The target was a DegT/DnrJ/EryC1/StrS family aminotransferase from Campylobacter sp. RM10537: MNPYVEKRLNQLDYICKKRQENMQIYQKFLQHKFILHPEPNLKSIAWRYTFRYLGDREKLLERLRKVGIDCSSWYLPSHLIFEGKNQKNSEILSKELINLWCDEKMSKEQIKDNINIILSLL

The starting design was an 86-residue minibinder: SPRTLNLVNYHGNSVRLEIDGPDEAVIFRNSITGSYRLAIFDEDDDVTQYDIDADSVDELFDEIKDILDVDDSDEAVQKAKAILNN

Structure prediction before any mutation:
Amino acid sequence: MNPYVEKRLNQLDYICKKRQENMQIYQKFLQHKFILHPEPNLKSIAWRYTFRYLGDREKLLERLRKVGIDCSSWYLPSHLIFEGKNQKNSEILSKELINLWCDEKMSKEQIKDNINIILSLL
Amino acid sequence: SPRTLNLVNYHGNSVRLEIDGPDEAVIFRNSITGSYRLAIFDEDDDVTQYDIDADSVDELFDEIKDILDVDDSDEAVQKAKAILNN
Repeated sequence: MNPYVEKRLNQLDYICKKRQENMQIYQKFLQHKFILHPEPNLKSIAWRYTFRYLGDREKLLERLRKVGIDCSSWYLPSHLIFEGKNQKNSEILSKELINLWCDEKMSKEQIKDNINIILSLL
Repeated sequence: SPRTLNLVNYHGNSVRLEIDGPDEAVIFRNSITGSYRLAIFDEDDDVTQYDIDADSVDELFDEIKDILDVDDSDEAVQKAKAILNN
């Protein structure tokens, strides 16, 4: 294999692994009775972590943005994230979804700090 | 006269305080740098933020008491100090 191509493939593997690790931290530690996480085996490697918030989603988004947490409420194909239970309720999901920045550049400490901030602001 | 605080919740390095009615303050410690942020939300959820580079929790609260106009003897202040020292 061309050494240049091999180096690029190793960089992609690192990025994917790191994003998956960061998503797993959110899934494991961002725990609240109003927070619903996607299926644990979801193999998406996006740079955002998506969950449902059953409280006042707009108020939480506004507070999080004001303290500098990168978050949004844009739509995702919900059946890809919440298989088997939520595929036909896209209007409900559109009112509940929160997306958090979760790329490979975030440390575990930054993710845990964000979790603590989110849980404090509910 | 100094305002009073009530401890609302805490999670790891984050402490949420209610200030003399509708205002709330949240103190976040950055786990990497060790610096602190104070975020004050009013009843309309407008926020004022301060970045505080303190070498200790006592030094942090010396500055916070001036910002919040509260007394060091306040029970919630002492409880918040204990939480942040862990």

The site was mostly helical. Target residues V67, I117, L119 and L121 offered nonpolar surface, R63 and K66 positive charge, E109 and D113 negative charge, and N116 and S120 hydrogen-bonding groups. The binder met them with five strands and a loop. All structures and binding changes described here were computed, and none was confirmed by measurement. Mutations were made in the binder, always on the running best.

## Design 1: F41M, D46P, V47R

F41 lay against target R63, V67 and L121, while D46 formed a salt bridge with target K66 and V47 leaned on that lysine. If these mutations were made, binding would probably be severely compromised. The variant could not be placed reliably. Losing the ring, putting proline in a strand and bringing arginine near a lysine could each have contributed.

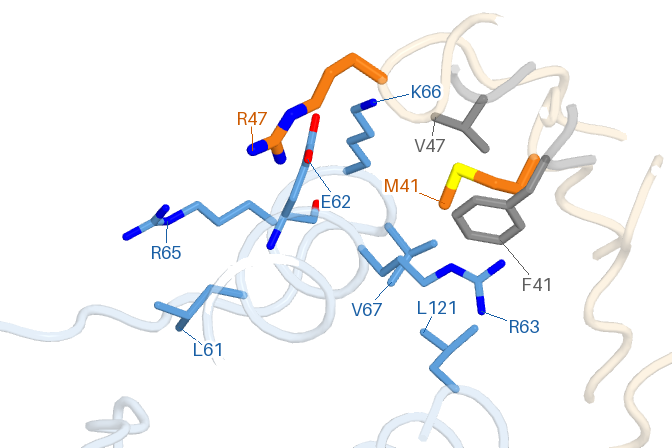
F41M and V47R overlaid on the earlier pose, with old side chains gray, new ones orange, and target residues, including R63, K66 and V67, blue. Throughout, dashed lines are the polar contacts of just the one model drawn; the discussion ignores those that don't recur across predictions.

## Design 2: R16W

R16 hydrogen-bonded to the backbone of target S120 and L122, close to the like charge of target R63. The R16W variant should bind far less tightly than the running best. No dependable complex emerged. Tryptophan removed the charge, but its double ring may have been too bulky.

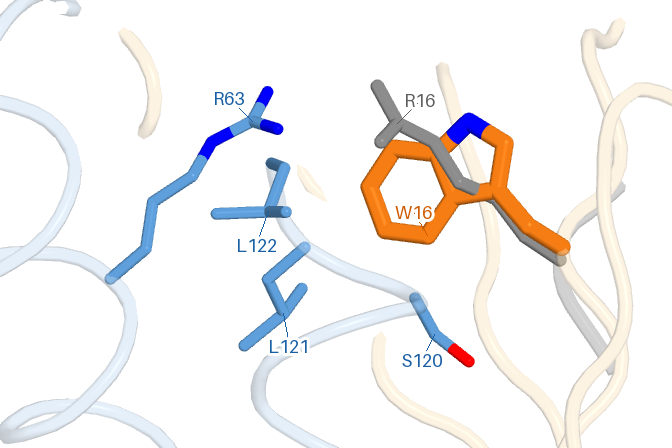
R16W beside target R63, S120, L121 and L122.

## Design 3: H11Y, N30Q, R37L

H11 rested on target N116, L119 and S120, N30 grazed target D113, and R37 hydrogen-bonded to the backbone of target V67. Versus the running best, this variant was predicted to be much the weaker binder. Its placement was uncertain. Leucine's side chain cannot supply that hydrogen bond, and tyrosine may have crowded its neighbours.

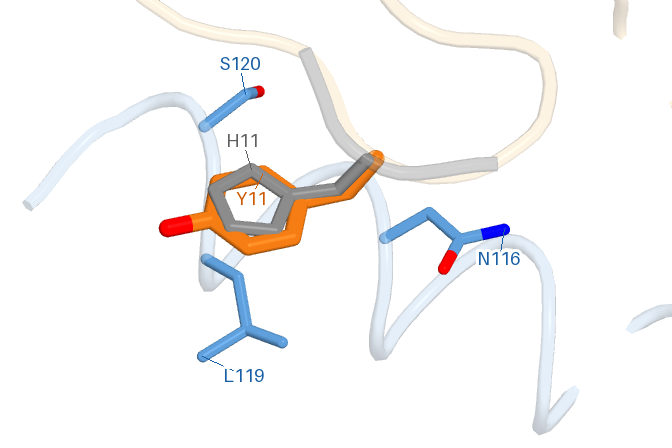
H11Y beside target N116, L119 and S120.

## Design 4: E24Q, N30K, D45R

E24 and D45 formed salt bridges with target R63, the D45 backbone hydrogen-bonded to target K66, and N30 brushed target D113. Predicted binding trailed far behind that of the running best. No clear binding mode was found, plausibly because R63 lost both acidic partners and faced a new positive charge.

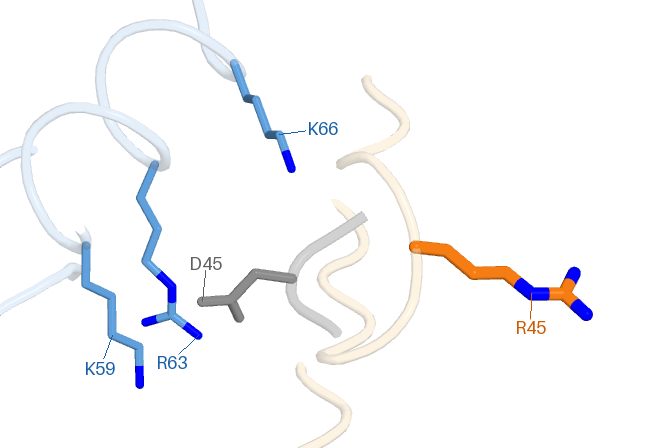
D45R overlaid on the earlier pose, near target K59, R63 and K66.

## Design 5: S31K

Loop residue S31 hydrogen-bonded to target D113 through both backbone and side chain. S31K was expected to give a much poorer binder than the running best. Its contacts could not be assigned. Although lysine can pair with acids, it probably could not reproduce serine's short-range geometry.

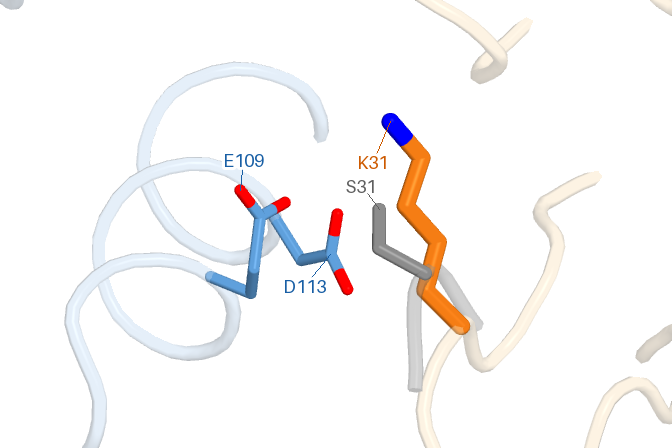
S31K beside target E109 and D113.

## Design 6: R16Q, E24D, F41Y

R16 bonded to the target backbone at S120 and L122, E24 paired with target R63, and F41 covered target R63, V67 and L121. The variant was predicted to bind far less avidly than the running best. It had no trustworthy docked arrangement. The shorter acid may have reached R63 poorly, though either other mutation could have been responsible.

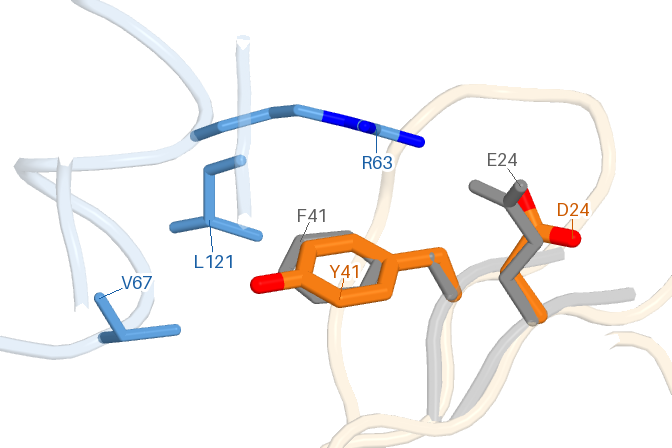
F41Y and E24D overlaid on the earlier pose, near target R63, V67 and L121.

## Design 7: S73D

S73 sat in a loop without lasting target contact. With S73D, predicted binding improved, and the variant became the running best. D73 also stayed off the target, but binder N9 gained a hydrogen bond to the backbone of target L122, and binder S14 settled against target I117. Any effect was presumably indirect.

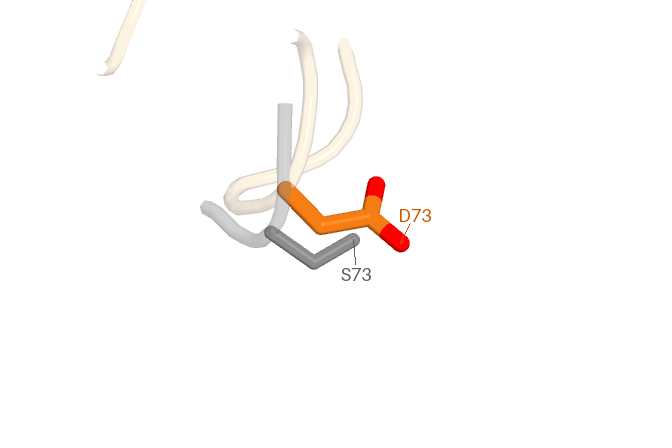
S73D, with no target residue close enough to draw.

## Design 8: H11L, G12F, D46S

H11 now hydrogen-bonded to target N116 and lay against target L119. G12 and D46 only skimmed target N116 and K66, respectively. This variant should bind far less tightly than the running best. The modelled complex was unreliable. Loss of histidine's polar ring, or bulk in place of a loop glycine, might explain this.

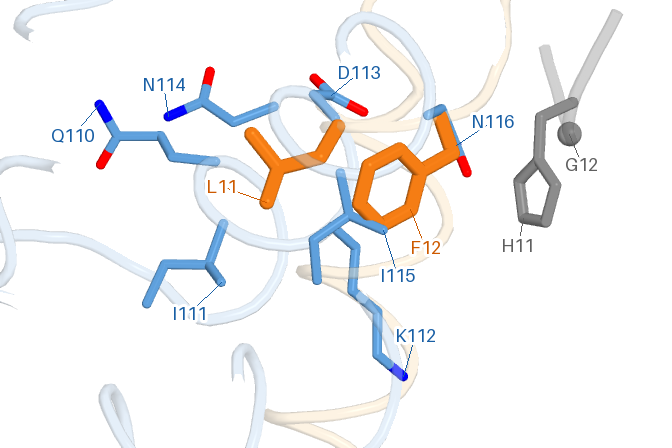
H11L and G12F overlaid on the earlier pose, near target Q110 through N116.

## Design 9: R16F, R29K, Q49N

R16, still near target R63, touched target L121 and hydrogen-bonded to the target backbone from S120 to L122. R29 grazed target D113, and Q49 bonded to the backbone of target K66. Versus the running best, this variant was predicted to be the stronger binder, and all three mutations were carried forward.

F16 rested on L121, while K29 and N49 kept their predecessors' contacts. Binder V26 newly met target L121, binder A39 met target V67, and binder D45 no longer lay near the like charge of target E62. Added nonpolar contact and reduced repulsion may have outweighed the lost hydrogen bonds, but no single mutation could be credited.

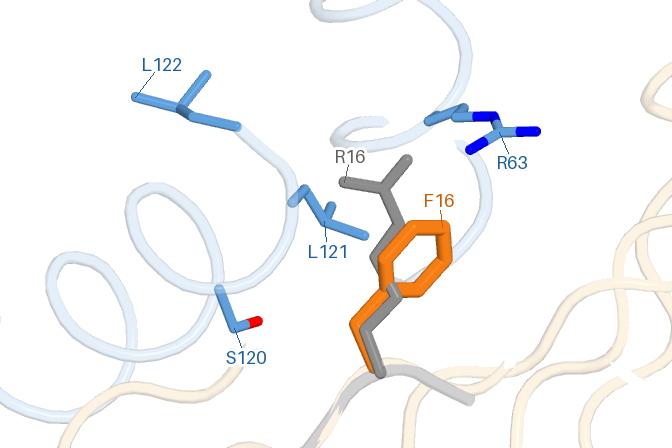
R16F beside target R63, S120, L121 and L122.

## Design 10: F28Q, R37Q, D46Q

F28 covered target V67 and I117, R37 bonded to the V67 backbone, and D46 lightly touched target K66. Computed binding fell far short of that of the running best. The binder's position was unresolved. Glutamine was probably a poor substitute for a nonpolar ring, for arginine's reach, or for both.

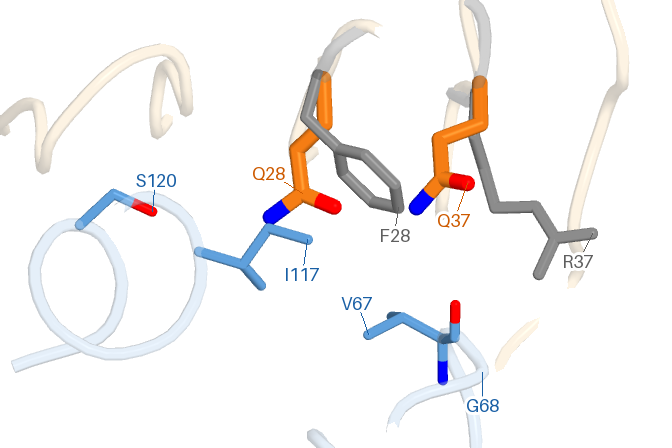
R37Q and F28Q overlaid on the earlier pose, near target V67, G68 and I117.

## Design 11: D20E

Loop residue D20 had no persistent target contact. D20E was expected to give a far poorer binder than the running best. E20 made no steady contact either, and binder S31 stopped resting on target E109. That small difference hardly explained so large a drop.

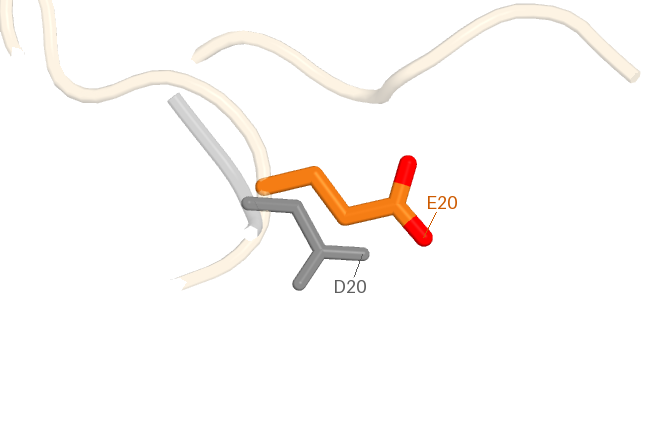
D20E, with no target residue near enough to show.

## Design 12: D62E

Binder D62, in the first helix, did not steadily engage the target. The D62E variant was predicted to bind about as well as the running best and was not retained. The glutamate likewise stayed clear of the target, and keeping the charge probably left little to change.

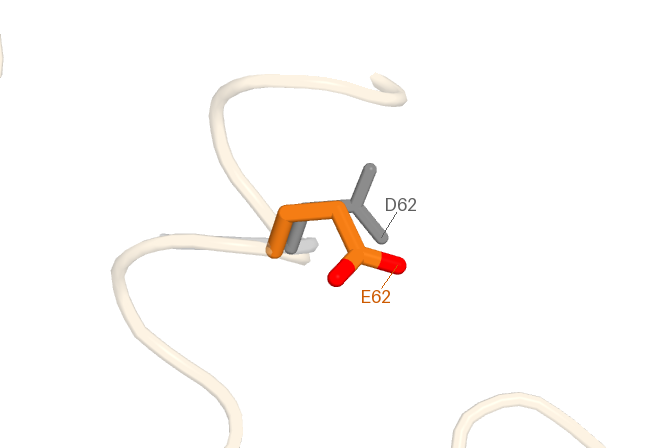
Binder D62E, with no target residue within drawing range.

## Design 13: R37E

R37 donated a hydrogen bond to the backbone of target V67. If R37E were made, binding would be expected to suffer greatly. No credible complex was obtained. Glutamate is shorter and cannot donate to a carbonyl, so a need for that bond would fit this result and those of the variants containing R37L and R37Q.

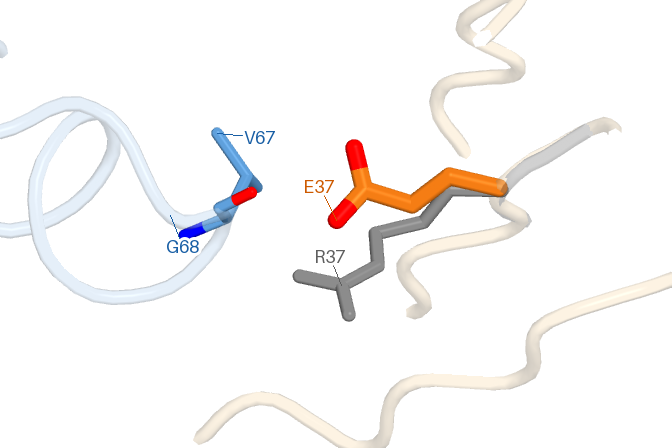
R37E overlaid on the earlier pose, near target V67 and G68.

## Design 14: S1G, T4P, S14A

S1 and T4 lacked stable target contacts, whereas S14 nestled against target N116 and I117 and hydrogen-bonded to target S120. This variant should bind much less tightly than the running best. Its interface remained undefined. Losing the S14 hydroxyl was a plausible cause, although proline might also have disturbed the fold.

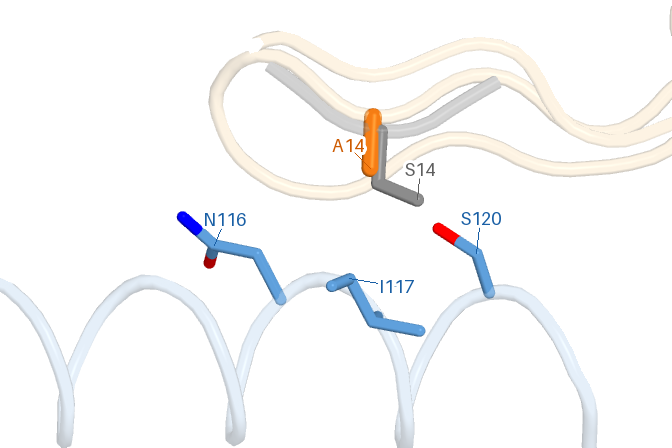
S14A beside target N116, I117 and S120.

## Design 15: H11F

H11 bonded to target N116 and leaned on target L119. Versus the running best, the H11F variant was predicted to be a far weaker binder. It could not be positioned with confidence. Phenylalanine kept a ring but lacked the nitrogens, suggesting that histidine's compact hydrogen-bonding geometry mattered.

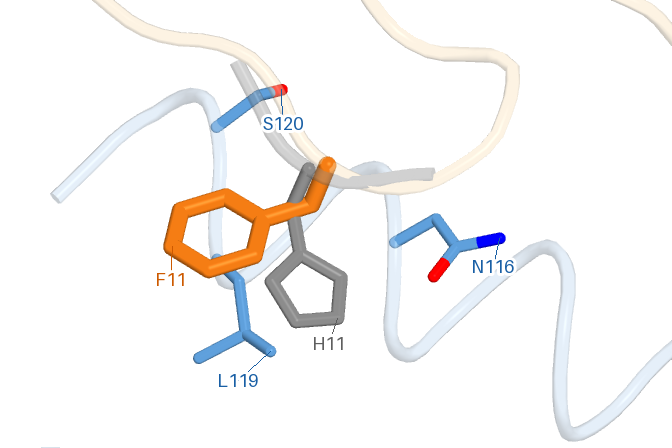
H11F beside target N116, L119 and S120.

## Design 16: H11D, F28V, K29V

H11 engaged target N116 and L119, F28 spanned target V67 and I117, and K29 skimmed target D113. Modelled binding lagged far behind that of the running best. No new contacts could be trusted. Aspartate may have suited L119 poorly, and V28 may have left a gap.

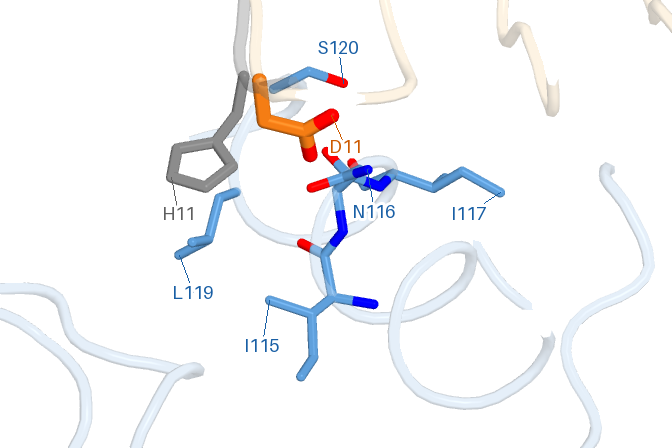
H11D overlaid on the earlier pose, near target N116, L119 and S120.

## Design 17: F41Y

F41 lay against target R63 and V67. F41Y alone was expected to give a much poorer binder than the running best. The variant found no convincing placement. Its only addition was a hydroxyl, which perhaps clashed or was buried without a partner.

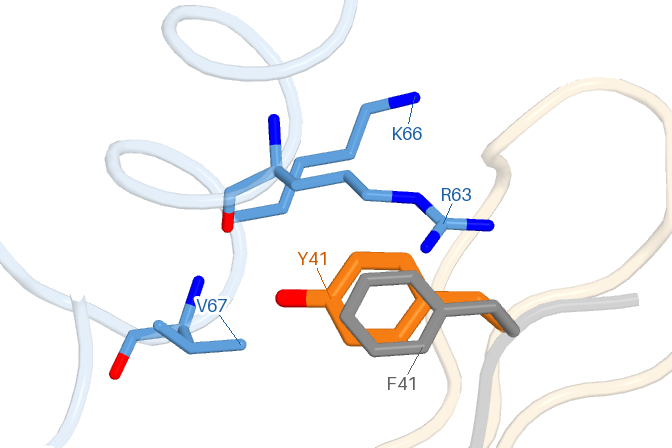
F41Y overlaid on the earlier pose, near target R63, K66 and V67.

## Design 18: G12V, S14A, A39V

G12 brushed target N116, S14 contacted target N116, I117 and S120, and A39 sat against target V67. The variant was predicted to bind much less avidly than the running best. Its binding mode was unclear. The S14 hydroxyl was again missing, and either valine could have overfilled a tight space.

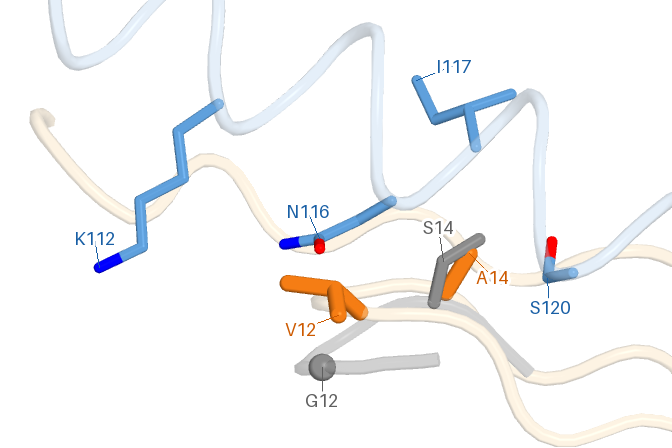
S14A and G12V overlaid on the earlier pose, near target N116, I117 and S120.

## Design 19: V47Q

V47 rested against target K66. If V47Q were made, predicted binding would be badly compromised. No reliable interface was modelled. Valine favors strands and can cover the hydrocarbon stem of lysine, roles that flexible, polar glutamine probably filled less well.

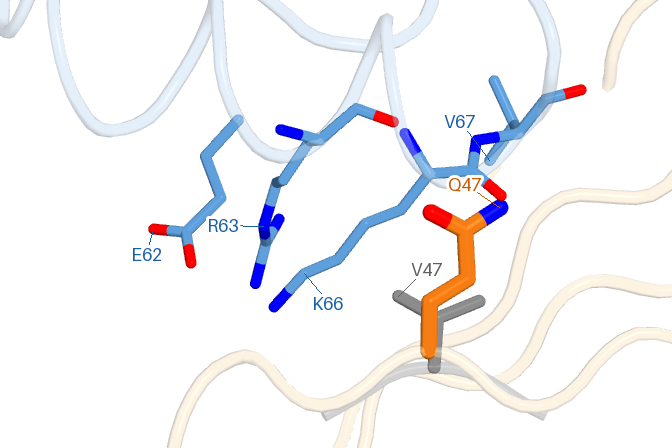
V47Q overlaid on the earlier pose, near target E62, R63, K66 and V67.

## The final design and the target's preferences

The overall best was design 9, which carried S73D, R16F, R29K and Q49N. Its interface was modelled with confidence, and it was predicted to bind far better than the start.

Final sequence: SPRTLNLVNYHGNSVFLEIDGPDEAVIFKNSITGSYRLAIFDEDDDVTNYDIDADSVDELFDEIKDILDVDDDDEAVQKAKAILNN

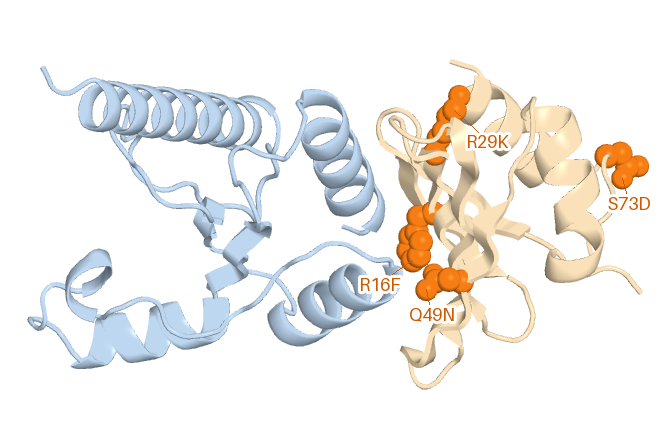
The final complex, with the target pale blue, the binder pale orange and side chains differing from the start as orange spheres.

The predictions favored a nonpolar centre, with binder F16, F28 and F41 and the smaller V26 and A39 covering target V67, I117 and L121, and binder V47 against target K66. Around it they favored closely fitted polar groups: binder H11 at target N116, the S14 hydroxyl at target S120, and small S31 at target D113. Binder N9, R37 and N49 hydrogen-bonded to the target backbone, while the acids E24 and D45 paired with target R63, although those acids were only mutated in combination.

Single mutations gave the clearest warnings. The predictions disfavored tryptophan at binder position 16, tyrosine at 41, phenylalanine at 11, lysine at 31, glutamate at 37 and glutamine at 47. Away from the interface they preferred aspartate at 20 and 73, for unclear reasons. At the interface they favored snug nonpolar side chains, with the surrounding hydrogen bonds intact and no added positive charge facing target R63 and K66.